The binder covers a mixed surface on a DUF4326 domain-containing protein from a Nitrospinota bacterium. An exposed phenylalanine sits in a loop at one end, an acidic stretch of helix runs through the middle, and another helix and its trailing loop lie beyond. The binder, a 90-residue miniprotein, meets this surface mainly with its third helix and the loop before it.

Target sequence: MDTTVVNLNDYLEEQGSGFLVRIDRMTKWGNPFRIGQDGDRDAVIEKYRRWLWKKIRNEEVDLYQLADLQGCDLGCHCHPLPCHGDVLARAAEWAARYLDGMPKEVGRGELGYALPEFNHPLA

Starting binder sequence: QAPRIKGMSDEETEVYLFRLIEEILQKAFFDPDFTEEDREEIIERVYEKLEEAGGVVSPEATEEFIYKRVKNQVLRVRREKAEEAAEAAQ

Folding the sequences together gives this model.
């Protein structure tokens, strides 16, 4: 079962859908960058991606909570327009794979897996 | 609210979900190092994820969802225990 982004308005009208998790601004998964104030749609999505990556790298994100988004329908107000949910869905899939493959004897400061959605090496 | 399963009452769904979580934990992720408290915590946390989700789902989709959530909680507990053992050995 894949991690998908859905629009909360359409989801409420589509009975029989999968497991819904809200990712809007009322949740910790929301995009803190606002279209207009922080740039256009593409700019705020890229700001979200960098912001999330920084938190992951700094161990400020509970990776088990991020991995728990795998296989859910991530509810936002923007889909099908591009939004931060696209970034979050990929991060959730990454986190699930990372945790499943993480050796117990490798230190946590050695994030030894490449981060395919992020362009910076881990320090 | 926990997800609804077609053809089940809310009470039937709750019983079904708890039994399914426990069955998966015991059959797919049995770990002799888990205490009863560890198992209870995993079950509670997985059920909380079901309550955060919603919608009307099939039994097949529910099993896959629960399996993934149980796996994540099992991995968390195993790593916590390994860290405790490593600290005790230092």
């Amino acid at each position: 079962m894949d991690t998908t982004v859905v629009n909360l308005n359409d989801y409420l009208e589509e009975q029989g859908s999968g497991f819904l998790v809200r990712i809007d601004r009322m949740t910790k998964w929301g995009n803190p960058f606002r279209i207009g104030q922080d740039g256009d749609r593409d700019a705020v999505i890229e700001k979200y991606r960098r912001w999330l990556w920084k938190k992951i790298r700094n161990e400020e994100v509970d990776l088990y909570q991020l991995a728990d988004l795998q296989g859910c329908d991530l509810g936002c107000h923007c889909h099908p327009l591009p939004c931060h949910g696209d970034v979050l869905a990929r991060a959730a899939e990454w986190a699930a794979r990372y945790l499943d493959g993480m050796p117990k004897e490798v230190g946590r400061g050695e994030l030894g897996y490449a981060l395919p959605e992020f362009n910076h090496p881990l320090a | 609210q926990a997800p609804r399963i077609k053809g089940m009452s809310d009470e039937e769904t709750e019983v079904y979900l708890f039994r399914l979580i426990e069955e998966i934990l015991q059959k797919a992720f049995f770990d002799p190092d888990f205490t009863e408290e560890d198992r209870e915590e995993i079950i509670e946390r997985v059920y909380e994820k079901l309550e955060e989700a919603g919608g009307v789902v099939s039994p097949e989709a529910t099993e896959e969802f629960i399996y993934k959530r149980v796996k994540n909680q099992v991995l968390r507990v195993r790593r916590e225990k390994a860290e405790e053992a490593a600290e005790a050995a230092q």

All structures and outcomes here are computed predictions, and real binding may differ.

At the start, binder P3, A53, V57 and F65 gather around target F19. Binder K49 and R69 form salt bridges with target D68, which also takes a hydrogen bond from binder N72. Further along, binder K71 pairs with target D100, and binder R76 with target D62. Every replacement is in the binder, and each trial is made from, and compared with, the best design so far.

Trial 1 combines P3S, A53I and N72E, and predicted affinity decreases sharply. No reliable bound structure emerges. Two of the original residues rest against target F19, and the third hydrogen-bonds to target D68, which a glutamate might repel. With three changes at once, the cause cannot be isolated.

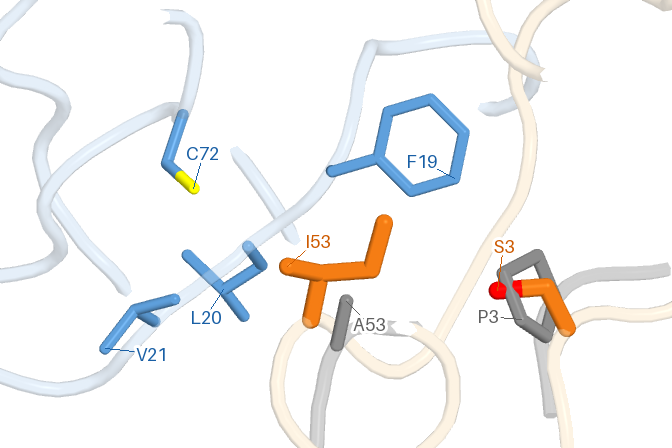
A53I and P3S overlaid on the earlier pose near target F19, L20, V21 and C72, with old side chains gray, new ones orange and target residues blue. In every panel, a dashed line is a polar contact in that particular model; the text follows the consensus of the predictions, so the two can differ.

Trial 2 makes N72S alone, which is predicted to impair binding severely. The binder no longer settles into a dependable position. Serine can form hydrogen bonds, but it is shorter than asparagine and may not reach partners such as target D68.

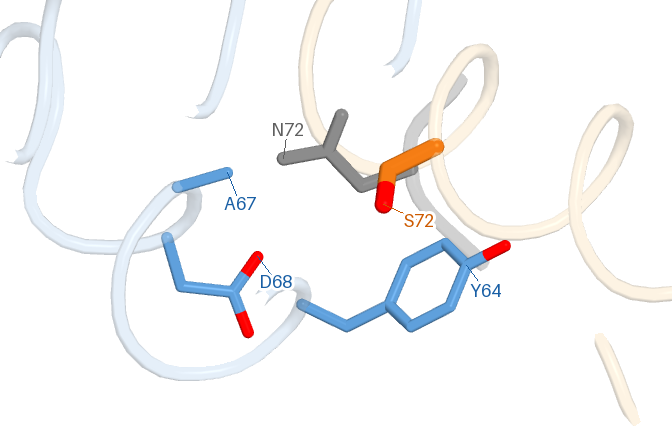
N72S beside target Y64, A67 and D68.

In trial 3, A53R is far inferior by the score. This loop alanine lies against target F19, and with arginine the placement of the binder becomes uncertain. Its broad guanidinium group may fit poorly in these surroundings, though no new contacts are available to confirm that.

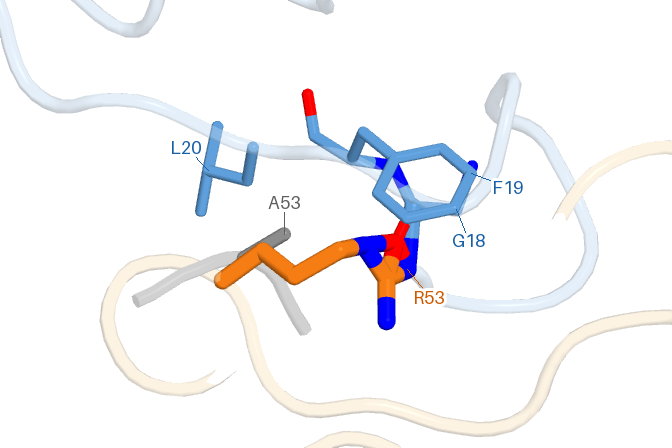
A53R beside target G18, F19 and L20.

Trial 4 brings together F65M, N72Q and E83D, and predicted affinity decreases. In the third helix, F65 packs against target F19 and C72, N72 bonds to target D68, and E83 only grazes target R108. The variant has no trustworthy pose, and the effects of its replacements cannot be separated.

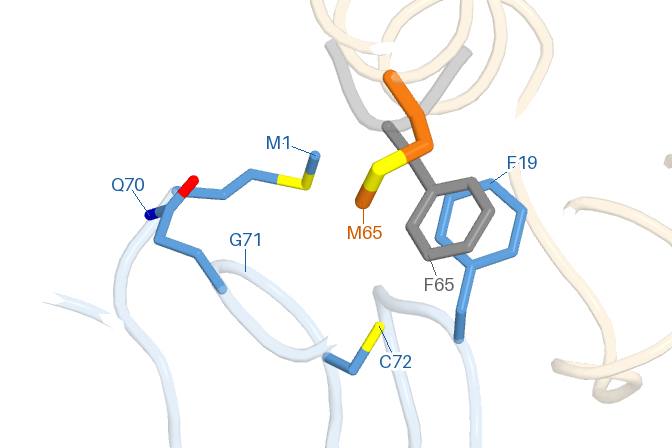
F65M among target M1, F19, Q70, G71 and C72.

With G55A in trial 5, predicted affinity is essentially unchanged. The loop glycine brushes target G18, and alanine adds only glancing contact with target E13 and F19, while binder P3 comes away from F19. There seems to be room for a methyl group, but little to gain, and the starting design stays.

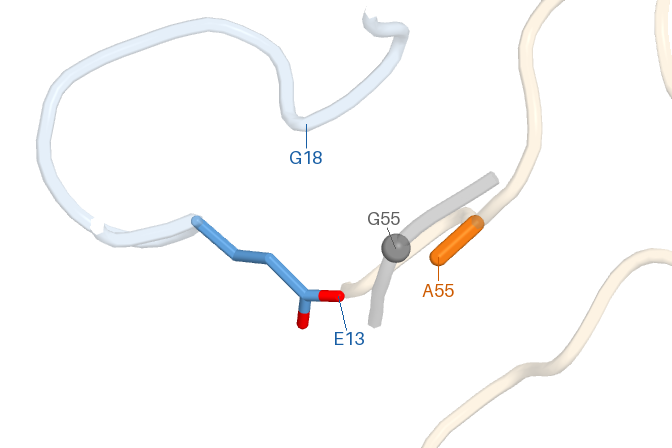
G55A near target E13 and G18, with the old binder overlaid on the new pose.

Trial 6 tests R78Q, which is about level by the score. Arginine in the third helix hardly meets target K104, whereas neutral glutamine packs against it. That contact brings no clear advantage, and the replacement is not kept.

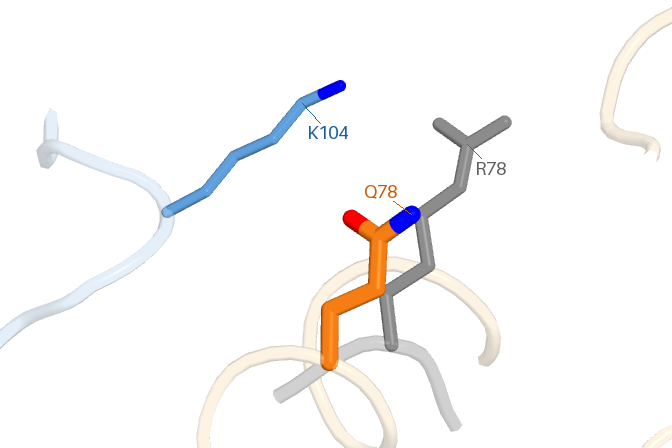
R78Q beside target K104.

Trial 7 joins K49A, K68L and R69L, a set predicted to impair binding greatly. No convincing complex forms. Binder K68 originally lies against target Q70, while K49 and R69 supply both salt bridges to target D68, and R69 also hydrogen-bonds to the backbone of target D68 and Q70. Removing the positive partners of that aspartate is a plausible cause, although no replacement is tested separately.

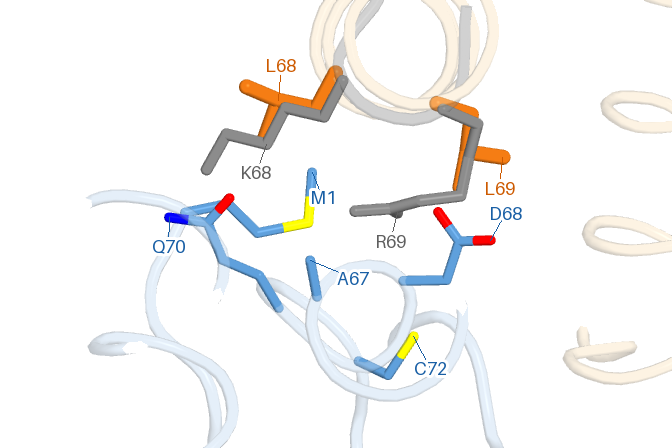
R69L and K68L overlaid on the earlier pose near target A67, D68 and Q70.

In trial 8, G55D lowers predicted affinity steeply. The bound position becomes uncertain. Since alanine is tolerated at this spot next to target G18, the trouble probably lies in aspartate's charge or extra bulk, more than in the loss of glycine.

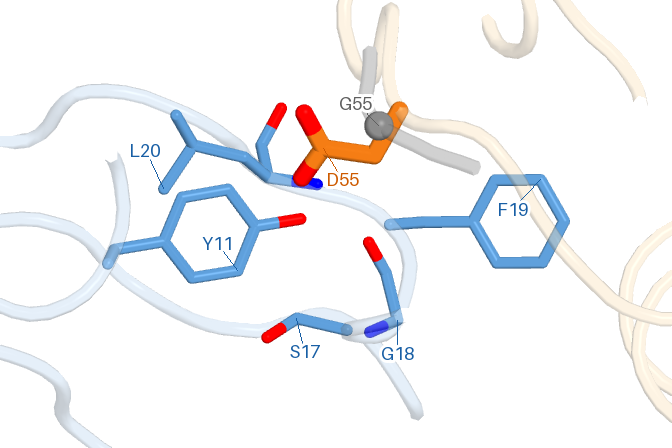
G55D overlaid on the earlier pose near target S17, G18 and F19.

Trial 9 makes R78D, and the variant is much inferior by the score. It has no reliable pose, even though an acid might be expected to attract nearby target K104. The contacts do not explain this. Aspartate is a poorer helix former than arginine or glutamine, which may be relevant.

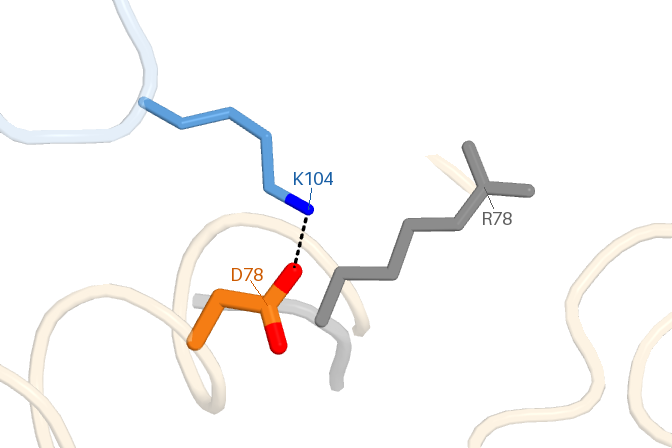
R78D beside target K104.

K71E, in trial 10, is predicted to impair binding heavily. The lysine packs against target D100 and forms a salt bridge with it, and the glutamate variant cannot be placed with confidence. Reversing the charge likely turns an attraction into a repulsion.

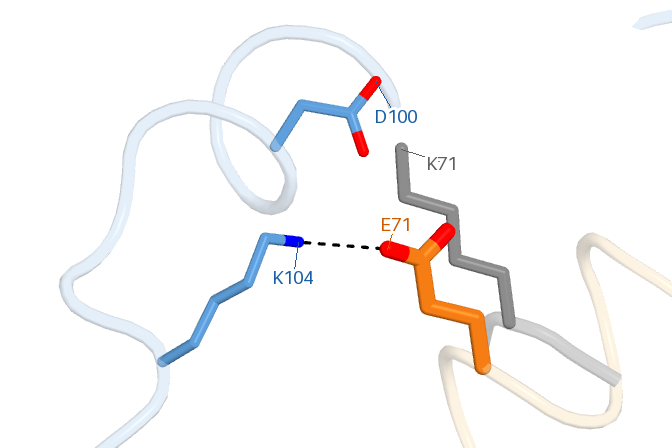
K71E near target D100 and K104.

Trial 11 introduces N72P, and predicted affinity decreases greatly. The model finds no dependable complex. Proline cannot donate asparagine's hydrogen bond to target D68, and it also lacks the backbone NH that a helix needs, so it may distort the binder's main contact surface.

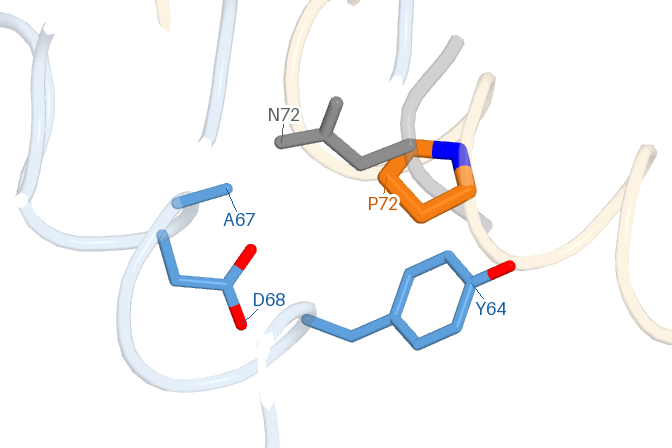
N72P beside target Y64, A67 and D68.

Trial 12 combines E64V, N72D and L75N, and is far inferior by the score. Binder E64 originally packs against target M1 and bonds to its backbone, while L75 lightly touches target Y64, L99 and D100. N72D swaps a hydrogen-bond donor for an acid next to target D68. Any of these could account for the absence of a credible pose.

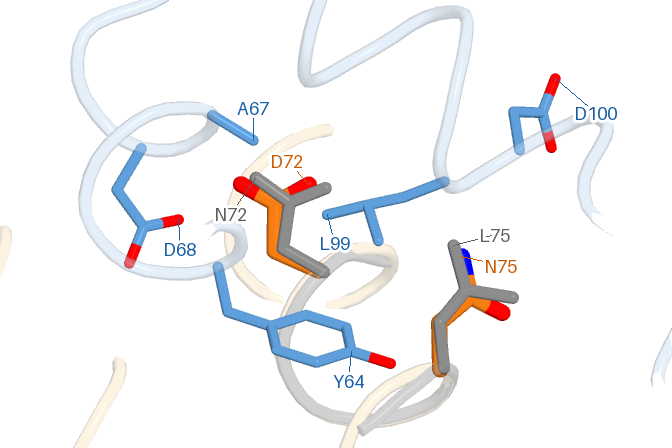
L75N and N72D overlaid on the earlier pose near target Y64, D68, L99 and D100.

In trial 13, G54S is predicted to improve binding. The loop glycine only skims target G18, F19 and L20, but serine makes a backbone-to-backbone hydrogen bond with L20, in a target strand. Because the bond uses the main chain, serine probably helps by favoring a suitable loop shape. Binder K71 loses its packing against target D100, yet this becomes the best design so far.

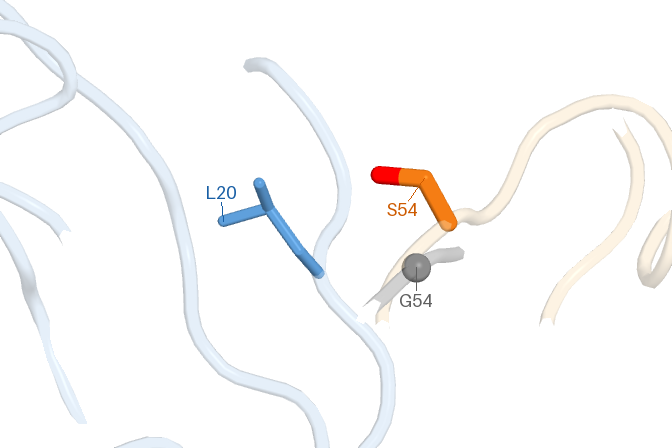
G54S beside target L20.

Trial 14 adds A53T, N72D and R79Y, and predicted affinity decreases sharply. Threonine still rests on target F19, but binder D72 sits near the like charge of target D100. Binder R79 packs on target M102 and hydrogen-bonds to Y64 and the backbone of L99 and M102, whereas tyrosine holds no lasting contact. The binder shifts, bringing L50 onto target F19 but breaking the salt bridges from R69 to target D68 and from R76 to target D62. The damage appears to spread well beyond the replaced residues.

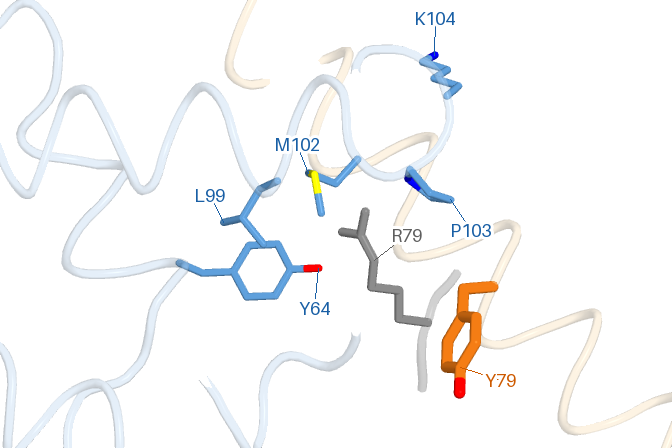
R79Y near target Y64, L99, M102, P103 and K104.

Trial 15 makes E52A, which proves far inferior by the score. This glutamate in the second helix only brushes target L20 and V21, and alanine still brushes L20, so its own contacts explain little. Elsewhere, binder L50 gains packing on target F19 and binder R69 loses its salt bridge to target D68, suggesting an indirect effect.

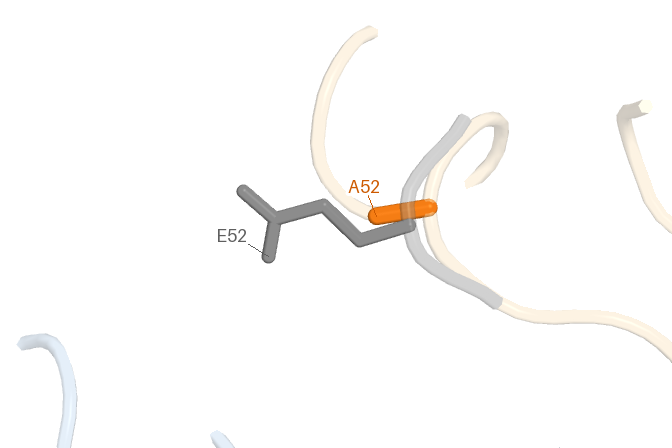
E52A, with no target residue close enough to be drawn.

Trial 16 tries F65V, N72D and R79K, together predicted to impair binding severely. The pose is left unresolved. Valine offers less surface to target F19 and C72, aspartate brings negative charge toward target D68, and lysine keeps arginine's charge with fewer hydrogen-bond donors. Their separate contributions are unknown.

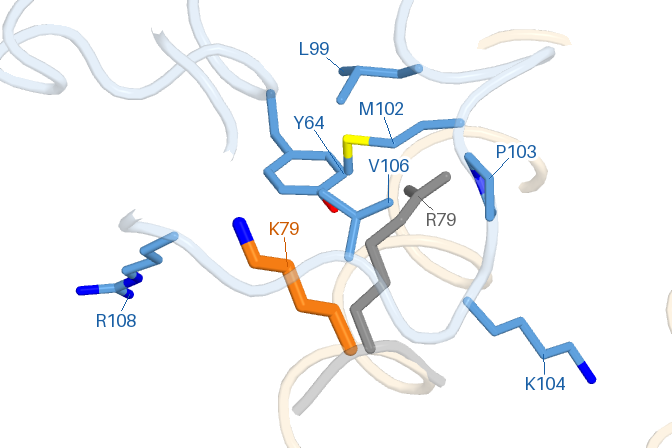
R79K overlaid on the earlier pose near target Y64, L99 and M102.

With N72S, R76K and R79Y in trial 17, predicted affinity falls a long way. Binder R76 pairs with target D62 and lies against Y64, but the variant gives no firm pose to show whether lysine could do the same. N72S is already damaging alone, so this says little about the other two.

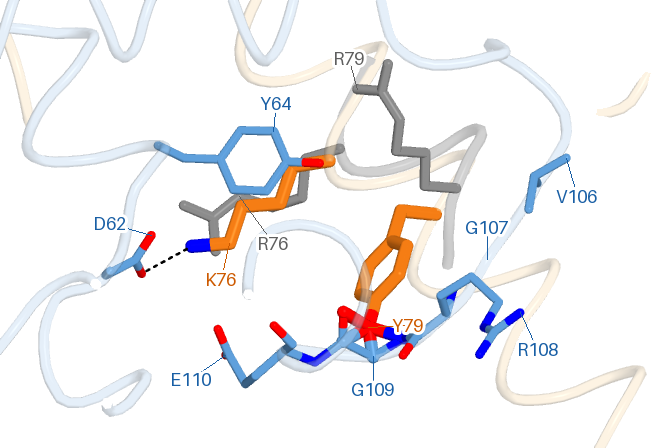
R79Y and R76K near target D62, Y64, V106 and R108.

Trial 18 makes F65M alone, and predicted affinity increases greatly. Phenylalanine packs against target F19 and C72, while methionine keeps both and adds M1 and G71. Binder L50, I66 and R69 also close onto F19, although A53 loses its packing there and K49 leaves target D68. A flexible hydrophobic chain seems to fit this patch better than a rigid ring. The decline in trial 4 may therefore reflect the accompanying replacements or the absence of S54. This is now the best design so far.

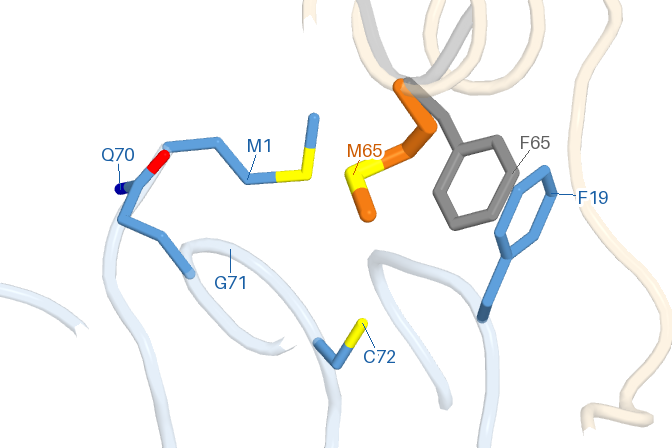
F65M among target M1, F19, Q70, G71 and C72.

Trial 19 combines A53K, T62S and K68L, and is superior by the score. Binder K53 packs against target F19, V21 and C72 and forms a salt bridge with D68, a good match for a greasy stem with a charged tip. Arginine's result in trial 3 could reflect its different shape or the earlier background. Binder S62 gives up threonine's contact with target F19, and L68 keeps the packing on target Q70 without lysine's hydrogen bond.

Around target D68, binder K49 packs again and R69 regains its salt bridge, but N72 loses its hydrogen bond and the negative E52 draws close. R69 also leaves target F19. All three replacements are kept, and none can be credited alone.

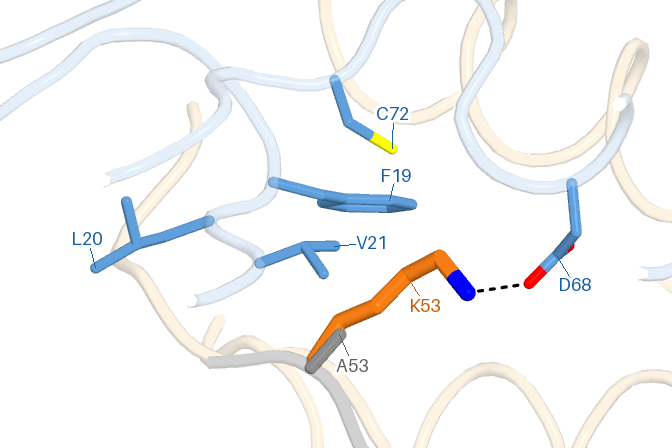
A53K among target F19, L20, V21, D68 and C72.

The best design overall carries A53K, G54S, T62S, F65M and K68L. It is far superior to the start by the score, and its interface is predicted with confidence.

Final binder sequence: QAPRIKGMSDEETEVYLFRLIEEILQKAFFDPDFTEEDREEIIERVYEKLEEKSGVVSPEASEEMIYLRVKNQVLRVRREKAEEAAEAAQ

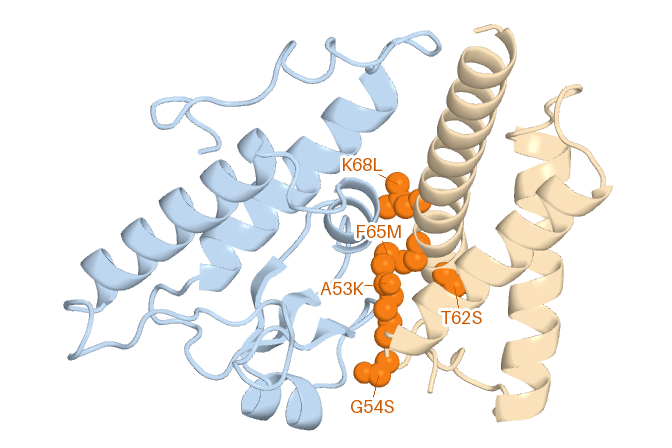
The whole final complex, with the target pale blue, the binder pale orange and side chains that differ from the start as orange spheres.

For this target, the predictions favor a hydrophobic cluster around F19, built from binder P3, L50, V57, I66 and especially methionine at 65, with serine at 54 bonding through its backbone to target L20. They favor positive partners for the target's aspartates: K53 and R69 for D68, K71 for D100 and R76 for D62, with the charge at 71 the most directly tested. Asparagine is preferred at 72, where it finally bonds to the backbone of target Y64. Binder L75 and R79 cover target L99 and M102, though they are only ever replaced in combination.

The predictions argue against acids at binder positions 55, 71 and 78, serine or proline at 72, arginine at 53 in the starting loop, and trimming E52 to alanine. Even residues that hardly touch the target can matter to predicted binding.